Mutating a nanobody against a Flavobacteriaceae histidine kinase

The target was a histidine kinase from Flavobacteriaceae: MNTLQDYKGFNREKSIEELQYTMLNHIESLQIVKEELQFLQFLTQAQIFNPNTMDLFERLEHFKKELDKRIHKSGKLIIDANFHANQIANKIECDELACDNYFINAHNELEQYIHQFSNQTSKFKQDLFQYFKSVIKTA

The starting nanobody, numbered sequentially along its chain, was: QLQLVESGGGLVQAGGSMRLSCAASRNIADYIMGWHRQAPGKQRELVAKILIATETYADSVKGRFTISRDNTKNTVYLQMNSLKVEDTAVYYCAAYDWGSDRLYWGQGTQVTVSS

Structure prediction before any mutation:
């Protein structure tokens, strides 16, 4: 029997159950973001804008195209995250540290993709909110 | 055992386009697929990778290259546009079996971009 290191040196690392929990949370967050983007897309098509706004059509088309790209990317990330979560659920056990490291690295890589998307999308949403405030009819 | 066979390489002028194909000997729907390249005297480097749905690219090829997969044909593609002389290399298809932690490589196909 080895000592503390028999615990795979993961005293501070996530368990397989923690990986499952965090990935399921990521999926839920991505679904919420996708729904938010879809609502914003609906708003860009509503008859709520001051028609005399300079460059309104060109600016709205830019935001519509960007919304479409981000909705599509959210769908792709949800697919990847669900696949990964299913691998967590189905991959019963790995007896080797190398296998655990590969799995953890793949999990972390996908989390980085999700984080980058969320950060970029939050900044995009802020830009769109400010634009809406400037062009939506107030009276 | 998974076998990968690349095709579509050859000689192309700078600024041109080329499409590489990688035919797999079995279903690849659950594989992470990728394209790597090795230029003369250089180490092999990742060019593009596709998970089940999400694609990622090396900075040097972003906006010019597109990876895609067709699981019904067990085939992965690399569409290369706006080719540069620096893109000259042997291109290798790679498949990673997430479940078995195994990495498979093709034999490679030569891409030569002339100025």
């Amino acid at each position: 029997m080895n000592t503390l290191q028999d615990y795979k040196g993961f005293n501070r690392e996530k368990s397989i159950e923690e990986l499952q929990y965090t990935m399921l949370n990521h999926i839920e967050s991505l679904q919420i973001v996708k729904e938010e983007l879809q609502f914003l897309q609906f708003l860009t098509q509503a008859q709520i804008f001051n028609p005399n706004t300079m460059d309104l059509f060109e600016r709205l088309e830019h935001f519509k195209k960007e919304l479409d790209k981000r909705i599509h990317k959210s769908g792709k990330l949800i697919i990847d995250a669900n696949f990964h979560a299913n691998q967590i659920a189905n991959k019963i056990e790995c007896d080797e540290l190398a296998c655990d490291n590969y799995f953890i690295n793949a999990h972390n890589e996908l989390e980085q993709y999700i984080h980058q998307f969320s950060n970029q999308t939050s900044k995009f949403k802020q830009d769109l909110f400010q634009y809406f405030k400037s062009v939506i009819k107030t009276a | 055992q998974l076998q990968l066979v690349e095709s579509g390489g050859g000689l192309v002028q700078a600024g041109g386009s080329m499409r590489l194909s990688c035919a797999a000997s079995r279903n690849i729907a659950d594989y992470i697929m990728g394209w790597h390249r090795q230029a003369p005297g250089k180490q092999r480097e990742l060019v593009a990778k596709i998970l089940i749905a999400t694609e990622t690219y090396a900075d040097s090829v972003k906006g010019r290259f597109t990876i895609s997969r067709d699981n019904t044909k067990n085939t992965v593609y690399l569409q290369m546009n706006s080719l540069k002389v620096e893109d000259t290399a042997v291109y290798y298809c790679a498949a990673y079996d997430w479940g078995s932690d195994r990495l498979y490589w093709g034999q490679g196909t030569q891409v030569t971009v002339s100025s």

All structures and binding outcomes described here were predicted by computation, not measured.

1. The first candidate changed binder Ile52 to His in CDR2. The isoleucine had rested against target Phe83, with its backbone hydrogen-bonded to target Asp80. Carrying this mutation, the binder was predicted to attach far less firmly, and the starting design remained the running best. No reliable placement on the target emerged, so I could only suspect that a polar ring was a poor substitute for an aliphatic side chain beside Phe83.

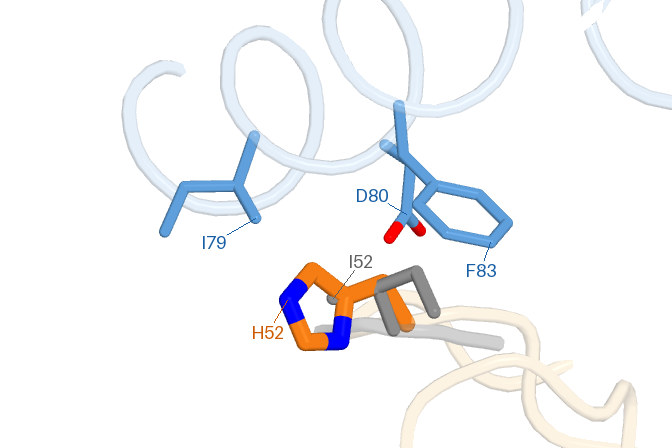
Binder Ile52 to His, with the old side chain in gray, the new one in orange and target Ile79, Asp80 and Phe83 in blue. In every panel, a dashed line is a polar contact in that particular model; the discussion ignores those that don't recur across predictions.

2. Next came binder Tyr96 to Arg in CDR3, replacing a ring that had leaned on target Tyr102. What this produced was much tighter predicted binding, and the candidate became the running best. The arginine had no consistent partner in this structure, but binder Trp98 and Asp101 gained hydrogen bonds to target His84 and Tyr102, respectively. Binder Thr54 also reached target Leu77, while Trp98 left target Gln87. The loop may have settled better, or a positive charge may have suited this part of the target.

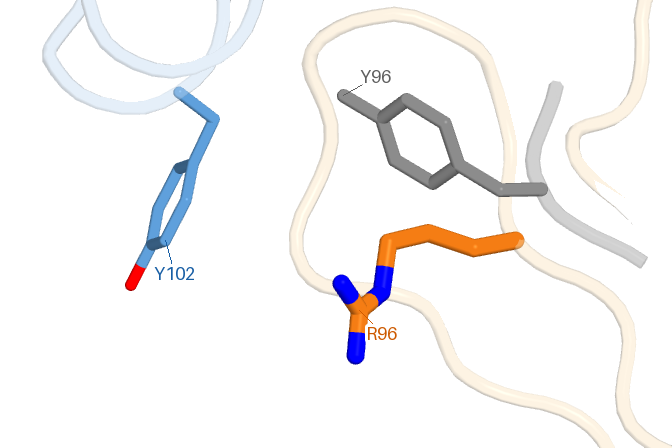
Binder Tyr96 to Arg, beside target Tyr102.

3. With Arg96 in place, binder Asp97 went to Glu, at a CDR3 position with no lasting hold on the target. The computed verdict was that this stabilized binding, so Glu97 was carried forward. The glutamate found no regular partner either, and the contacts did not explain the gain.

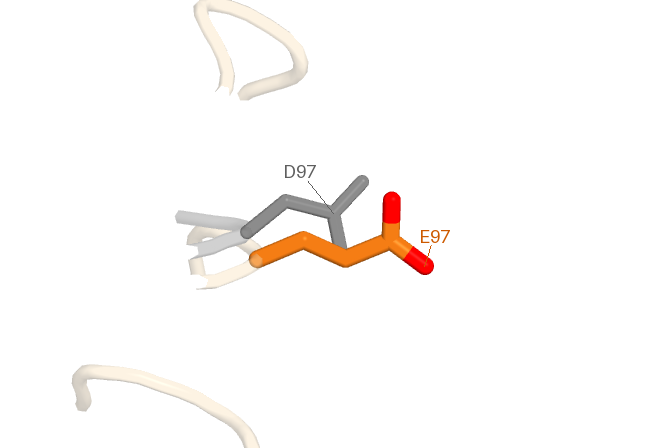
Binder Asp97 to Glu, with no target residue near enough to be drawn.

4. Binder Gly99 to Pro altered a CDR3 residue that had only grazed target Asp100, Tyr102, Phe103 and Ala106. This was predicted to be a poorer binder than the running best and was set aside. Proline met target Phe103, but the hydrogen bonds from binder Trp98 to target His84 and from binder Asp101 to target Tyr102 disappeared. Its ring restricts the backbone, which probably pulled these neighbours out of position.

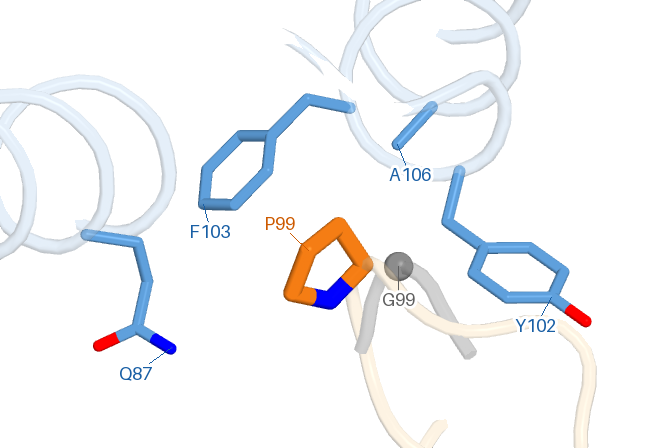
Binder Gly99 to Pro, among target Gln87, Tyr102, Phe103 and Ala106.

5. This candidate combined binder Ile52 to Val with Trp98 to Tyr. Ile52 had touched target Ile79 and Phe83 and bonded through its backbone to Asp80, while Trp98 had lain against target Phe83 and His84, hydrogen-bonding to the latter. The predicted call was worse, and neither mutation was kept. Both new residues preserved those contacts, and the tyrosine added target Gln87, Phe103 and Ala106. However, binder Leu51 and Thr56 lost target Tyr113, and target Phe83 exchanged binder Asp30 for Leu51. The smaller side chains may have shifted the packing, though I could not blame either alone.

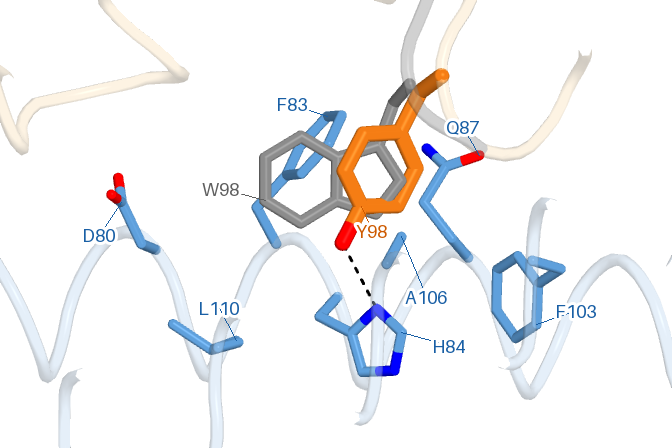
Binder Trp98 to Tyr, with target residues including Phe83, His84, Gln87, Phe103 and Ala106.

6. Binder Gly99 to Ile put a branched side chain where glycine had skimmed the target around Tyr102 and Phe103. With this mutation, modelled binding held roughly steady, and the running best stood. Isoleucine reached target Phe103, and binder Thr54 gained hydrogen bonds to the target backbone at Lys76 and Leu77. Touching Phe103 seemed to be worth little, which supported a backbone explanation for the proline result.

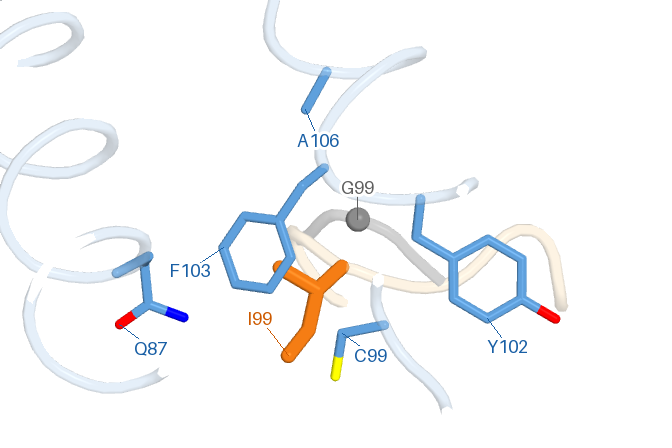
Binder Gly99 to Ile, with target Gln87, Cys99, Tyr102, Phe103 and Ala106.

7. In CDR1, binder Asp30 to Thr replaced a carboxylate that had sat against target Phe83. Carrying threonine, the binder was expected to attach about as firmly as before, and the mutation was not retained. The Phe83 contact persisted, and binder Thr54 picked up a hydrogen bond to the backbone of target Lys76. Position 30 apparently had no particular need for a charge.

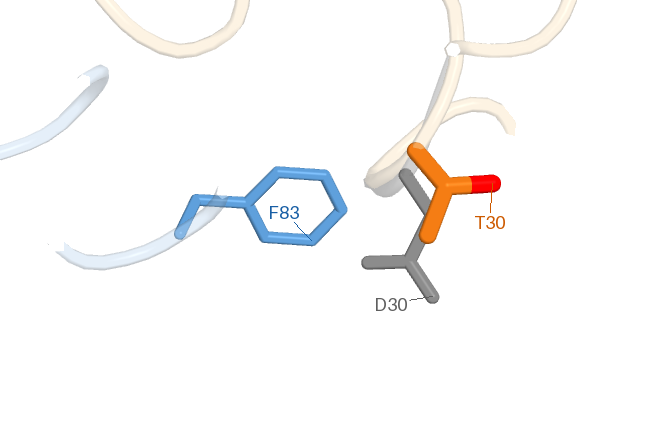
Binder Asp30 to Thr, next to target Phe83.

8. Binder Thr54 to Val swapped a hydroxyl for a methyl in CDR2. The threonine had touched target Leu77 and hydrogen-bonded to target Asp80 through both backbone and side chain. What the swap produced was essentially unaltered predicted binding, so threonine stayed. Valine kept the backbone bond and nestled against target Lys76, Leu77 and Asp80, while binder Leu51 came off Asp80. Extra packing from a similarly sized residue plausibly made up for the missing hydroxyl.

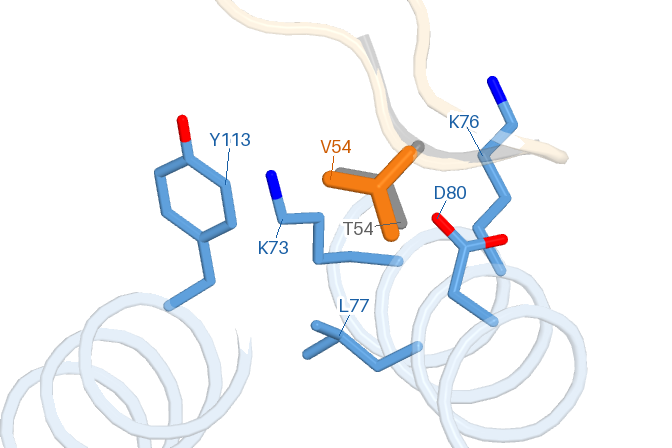
Binder Thr54 to Val, with target Lys73, Lys76, Leu77, Asp80 and Tyr113.

9. Binder Thr56 to Ser trimmed a methyl from a CDR2 residue lying against target Tyr113. The computed verdict was neutral for binding, and the running best was unchanged. Serine stayed against Tyr113 and also hydrogen-bonded to it. Such a bond has to compete with water, which may be why it brought no clear benefit.

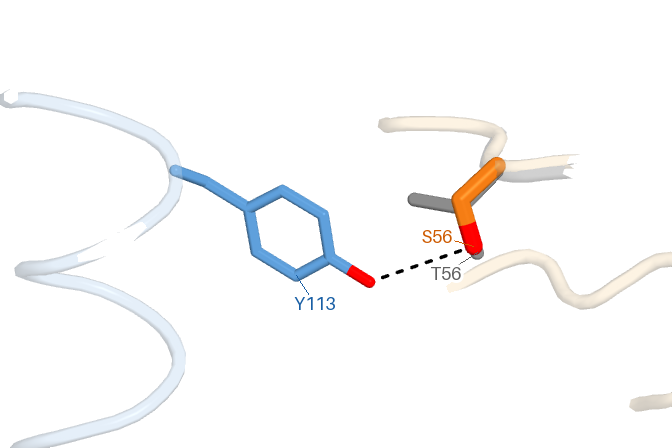
Binder Thr56 to Ser, beside target Tyr113.

10. Binder Thr56 to Asp came together with Ser100 to Gly in CDR3. The threonine had contacted target Tyr113, whereas the serine had only brushed target Tyr102. The pair was predicted to make a better binder than the running best, and both mutations were carried forward. Asp56 kept the packing and added a hydrogen bond to Tyr113, while Gly100 remained marginal. New hydrogen bonds also joined binder Lys49 to target Tyr113, binder Thr54 to the backbone of target Leu77, and the backbone of binder Glu55 to target Lys73. Binder Ile52 let go of target Ile79, as did binder Asp101 of target Tyr102. A richer polar network around CDR2 may have outweighed those losses, but neither mutation was tested alone.

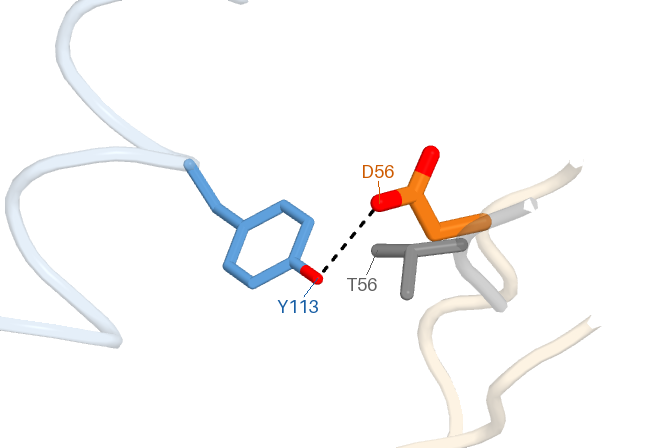
Binder Thr56 to Asp, beside target Tyr113.

11. Binder Trp98 to Glu removed an indole that by now lay across target Phe83, His84 and Ala106 and hydrogen-bonded to His84. The call on predicted binding was worse, so tryptophan stayed. Glutamate kept the Phe83 contact and the His84 bond, but not the remaining packing. Binder Asp101 regained target Tyr102, while binder Lys49 lost its bond to target Tyr113. Also lost was a salt bridge from binder Arg96 to target Glu109, present in the running best at this stage. This patch probably needed a broad ring surface as well as a hydrogen bond.

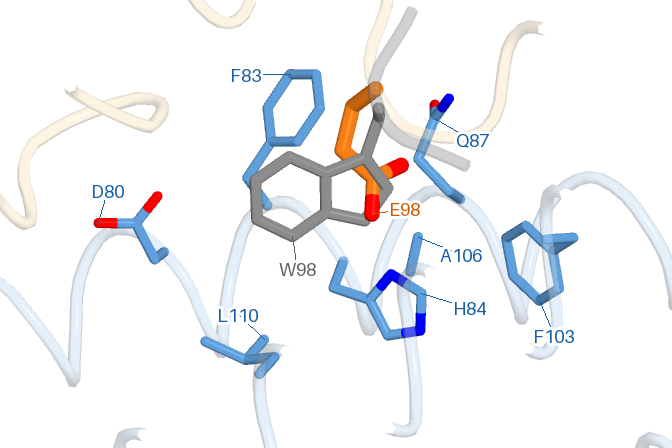
Binder Trp98 to Glu, with target residues including Phe83, His84 and Ala106.

12. Binder Ile32 to Ser shortened a CDR1 side chain that had just reached target Glu109. With serine there, predicted binding stayed about level, and the mutation was left behind. Serine made no persistent contact, and the bridge from binder Arg96 to Glu109 vanished again, suggesting that this bridge alone was not decisive.

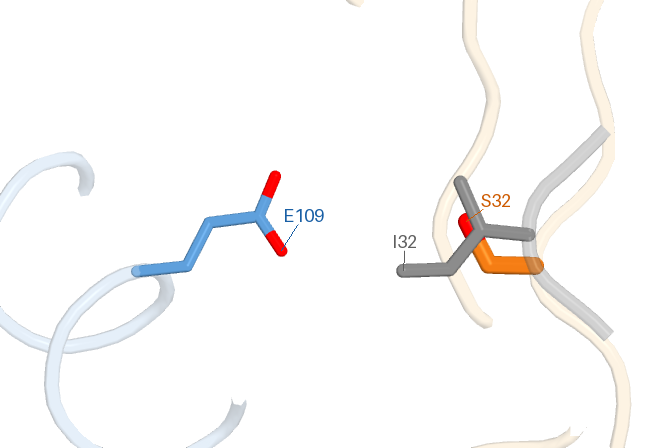
Binder Ile32 to Ser, near target Glu109.

13. Binder Thr54 to Arg introduced a long, charged side chain. The threonine had been tucked against target Leu77, hydrogen-bonding to Asp80 and to the helix backbone at Lys76 and Leu77. Carrying arginine, the binder was modelled as attaching far less firmly, and the candidate was dropped. Arginine kept Leu77 and the backbone bond to Asp80 and extended to target Tyr113, but threonine's other bonds were gone. Binder Asp56 lost its packing against Tyr113, and binder Glu55 its bond to target Lys73. Since valine had been tolerated, bulk or charge was a likelier cause than the missing hydroxyl.

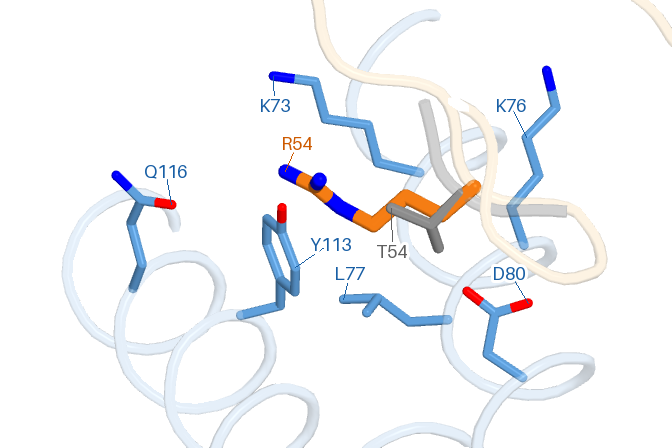
Binder Thr54 to Arg, with target Lys73, Lys76, Leu77, Asp80, Tyr113 and Gln116.

14. This candidate paired binder Glu55 to Tyr with Gly99 to Glu. Glu55 had formed a salt bridge with target Lys76 and a backbone hydrogen bond to target Lys73, while Gly99 had lightly touched target Tyr102, Asn105 and Ala106. The computed verdict was strongly destabilizing for binding, and neither mutation was kept. The nanobody docked differently, with its Tyr55 against target Tyr102 and backbone-bonded to it, and its Glu99 grazing target Lys34, Gly75 and Ile79. Losing the charge pair may have contributed, but the effects of the two mutations could not be separated.

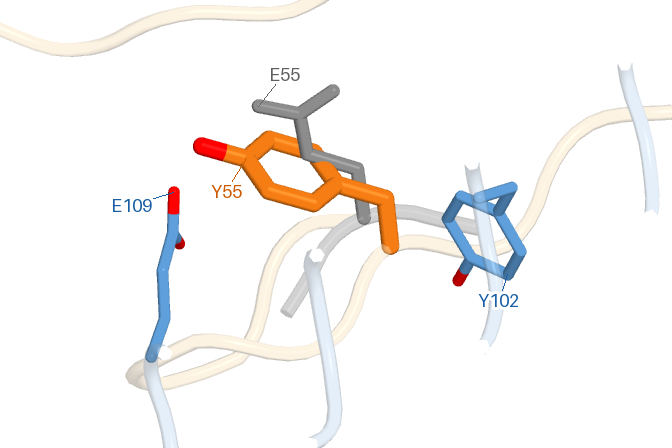
Binder Glu55 to Tyr, with target Tyr102 and Glu109 and the earlier binder superposed on the candidate's pose.

15. Binder Ala53 to Arg enlarged a CDR2 residue that had fitted against target Lys76 and Ile79, its backbone bonded to target Asp80. What this produced was much weaker predicted binding, so alanine stayed. The binder adopted another pose, in which its Arg53 made a backbone hydrogen bond to target Glu109. The original site probably could not accommodate a large cation beside Lys76.

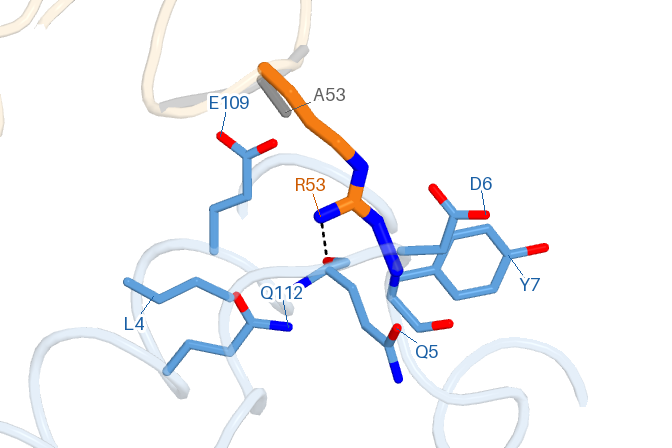
Binder Ala53 to Arg, with target residues including Tyr7, Glu109 and Gln112 and the earlier binder superposed on the candidate's pose.

16. Binder Arg96 to Pro replaced the CDR3 residue that had been salt-bridged to target Glu109. This was predicted to be a far poorer binder than the running best and was discarded. Proline touched target Tyr102, as the original tyrosine had. The bridge disappeared, along with hydrogen bonds from binder Lys49, Thr54 and Glu55 to target Tyr113, Leu77 and Lys73, respectively. Because the bridge had seemed dispensable in candidate 12, I suspected a distorted loop or a broader effect of removing the positive charge.

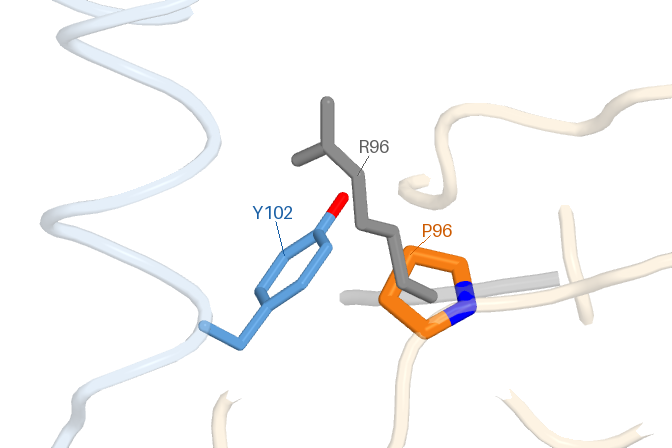
Binder Arg96 to Pro, with target Tyr102 and the earlier binder superposed on the candidate's pose.

17. Binder Gly99 to Val added a side chain where glycine had made glancing contact with target Tyr102, Asn105 and Ala106. With valine, computed binding held about steady, and glycine was retained. Valine lay against target Tyr102 and Phe103. Binder Asp101 recovered its packing and hydrogen bond with Tyr102, and binder Ile52 regained target Ile79, while binder Trp98 lost target Ala106. As with isoleucine, added contact here appeared to buy little.

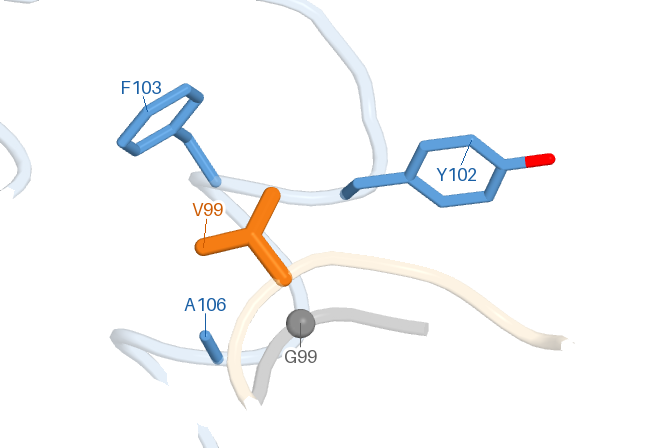
Binder Gly99 to Val, with target Tyr102, Phe103 and Ala106.

The best design overall was candidate 10, which carried Thr56 to Asp, Tyr96 to Arg, Asp97 to Glu and Ser100 to Gly. Its interface was modelled with confidence, and it was predicted to bind far better than the starting nanobody.

Its sequence was: QLQLVESGGGLVQAGGSMRLSCAASRNIADYIMGWHRQAPGKQRELVAKILIATEDYADSVKGRFTISRDNTKNTVYLQMNSLKVEDTAVYYCAAREWGGDRLYWGQGTQVTVSS

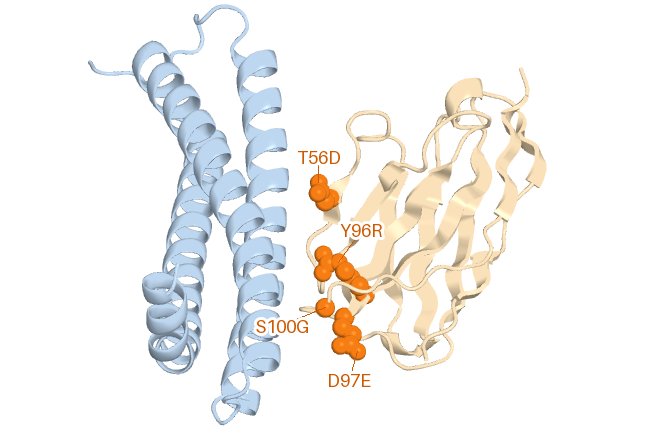
The final complex, with the target in pale blue, the binder in pale orange and the side chains that differ from the start as orange spheres.

The predictions favored a binder whose CDR2 lay close along the target's helical surface, with the backbone of binder residues 52 to 54 hydrogen-bonded to target Asp80. That arrangement went with an aliphatic Ile52 against target Phe83, a small Ala53 and a compact threonine or valine at 54. Around it, the favored design paired binder Glu55 with target Lys76, binder Lys49 and Arg96 with target Glu109, and binder Lys49, Leu51 and Asp56 with target Tyr113. In CDR3, the predictions preferred arginine at 96, the one large single gain, and tryptophan at 98 over target Phe83, His84 and Ala106. Binder Glu97 helped for no visible reason, and Asp56 and Gly100 were supported only as a pair.

On the binder, the predictions argued against histidine at 52, arginine at 53 or 54, proline at 96 or 99 and glutamate at 98, as well as Val52 combined with Tyr98 and Tyr55 combined with Glu99. They were largely indifferent to threonine at 30, serine at 32 or 56 and branched aliphatic residues at 99, so an added contact was not in itself a sign of tighter predicted binding.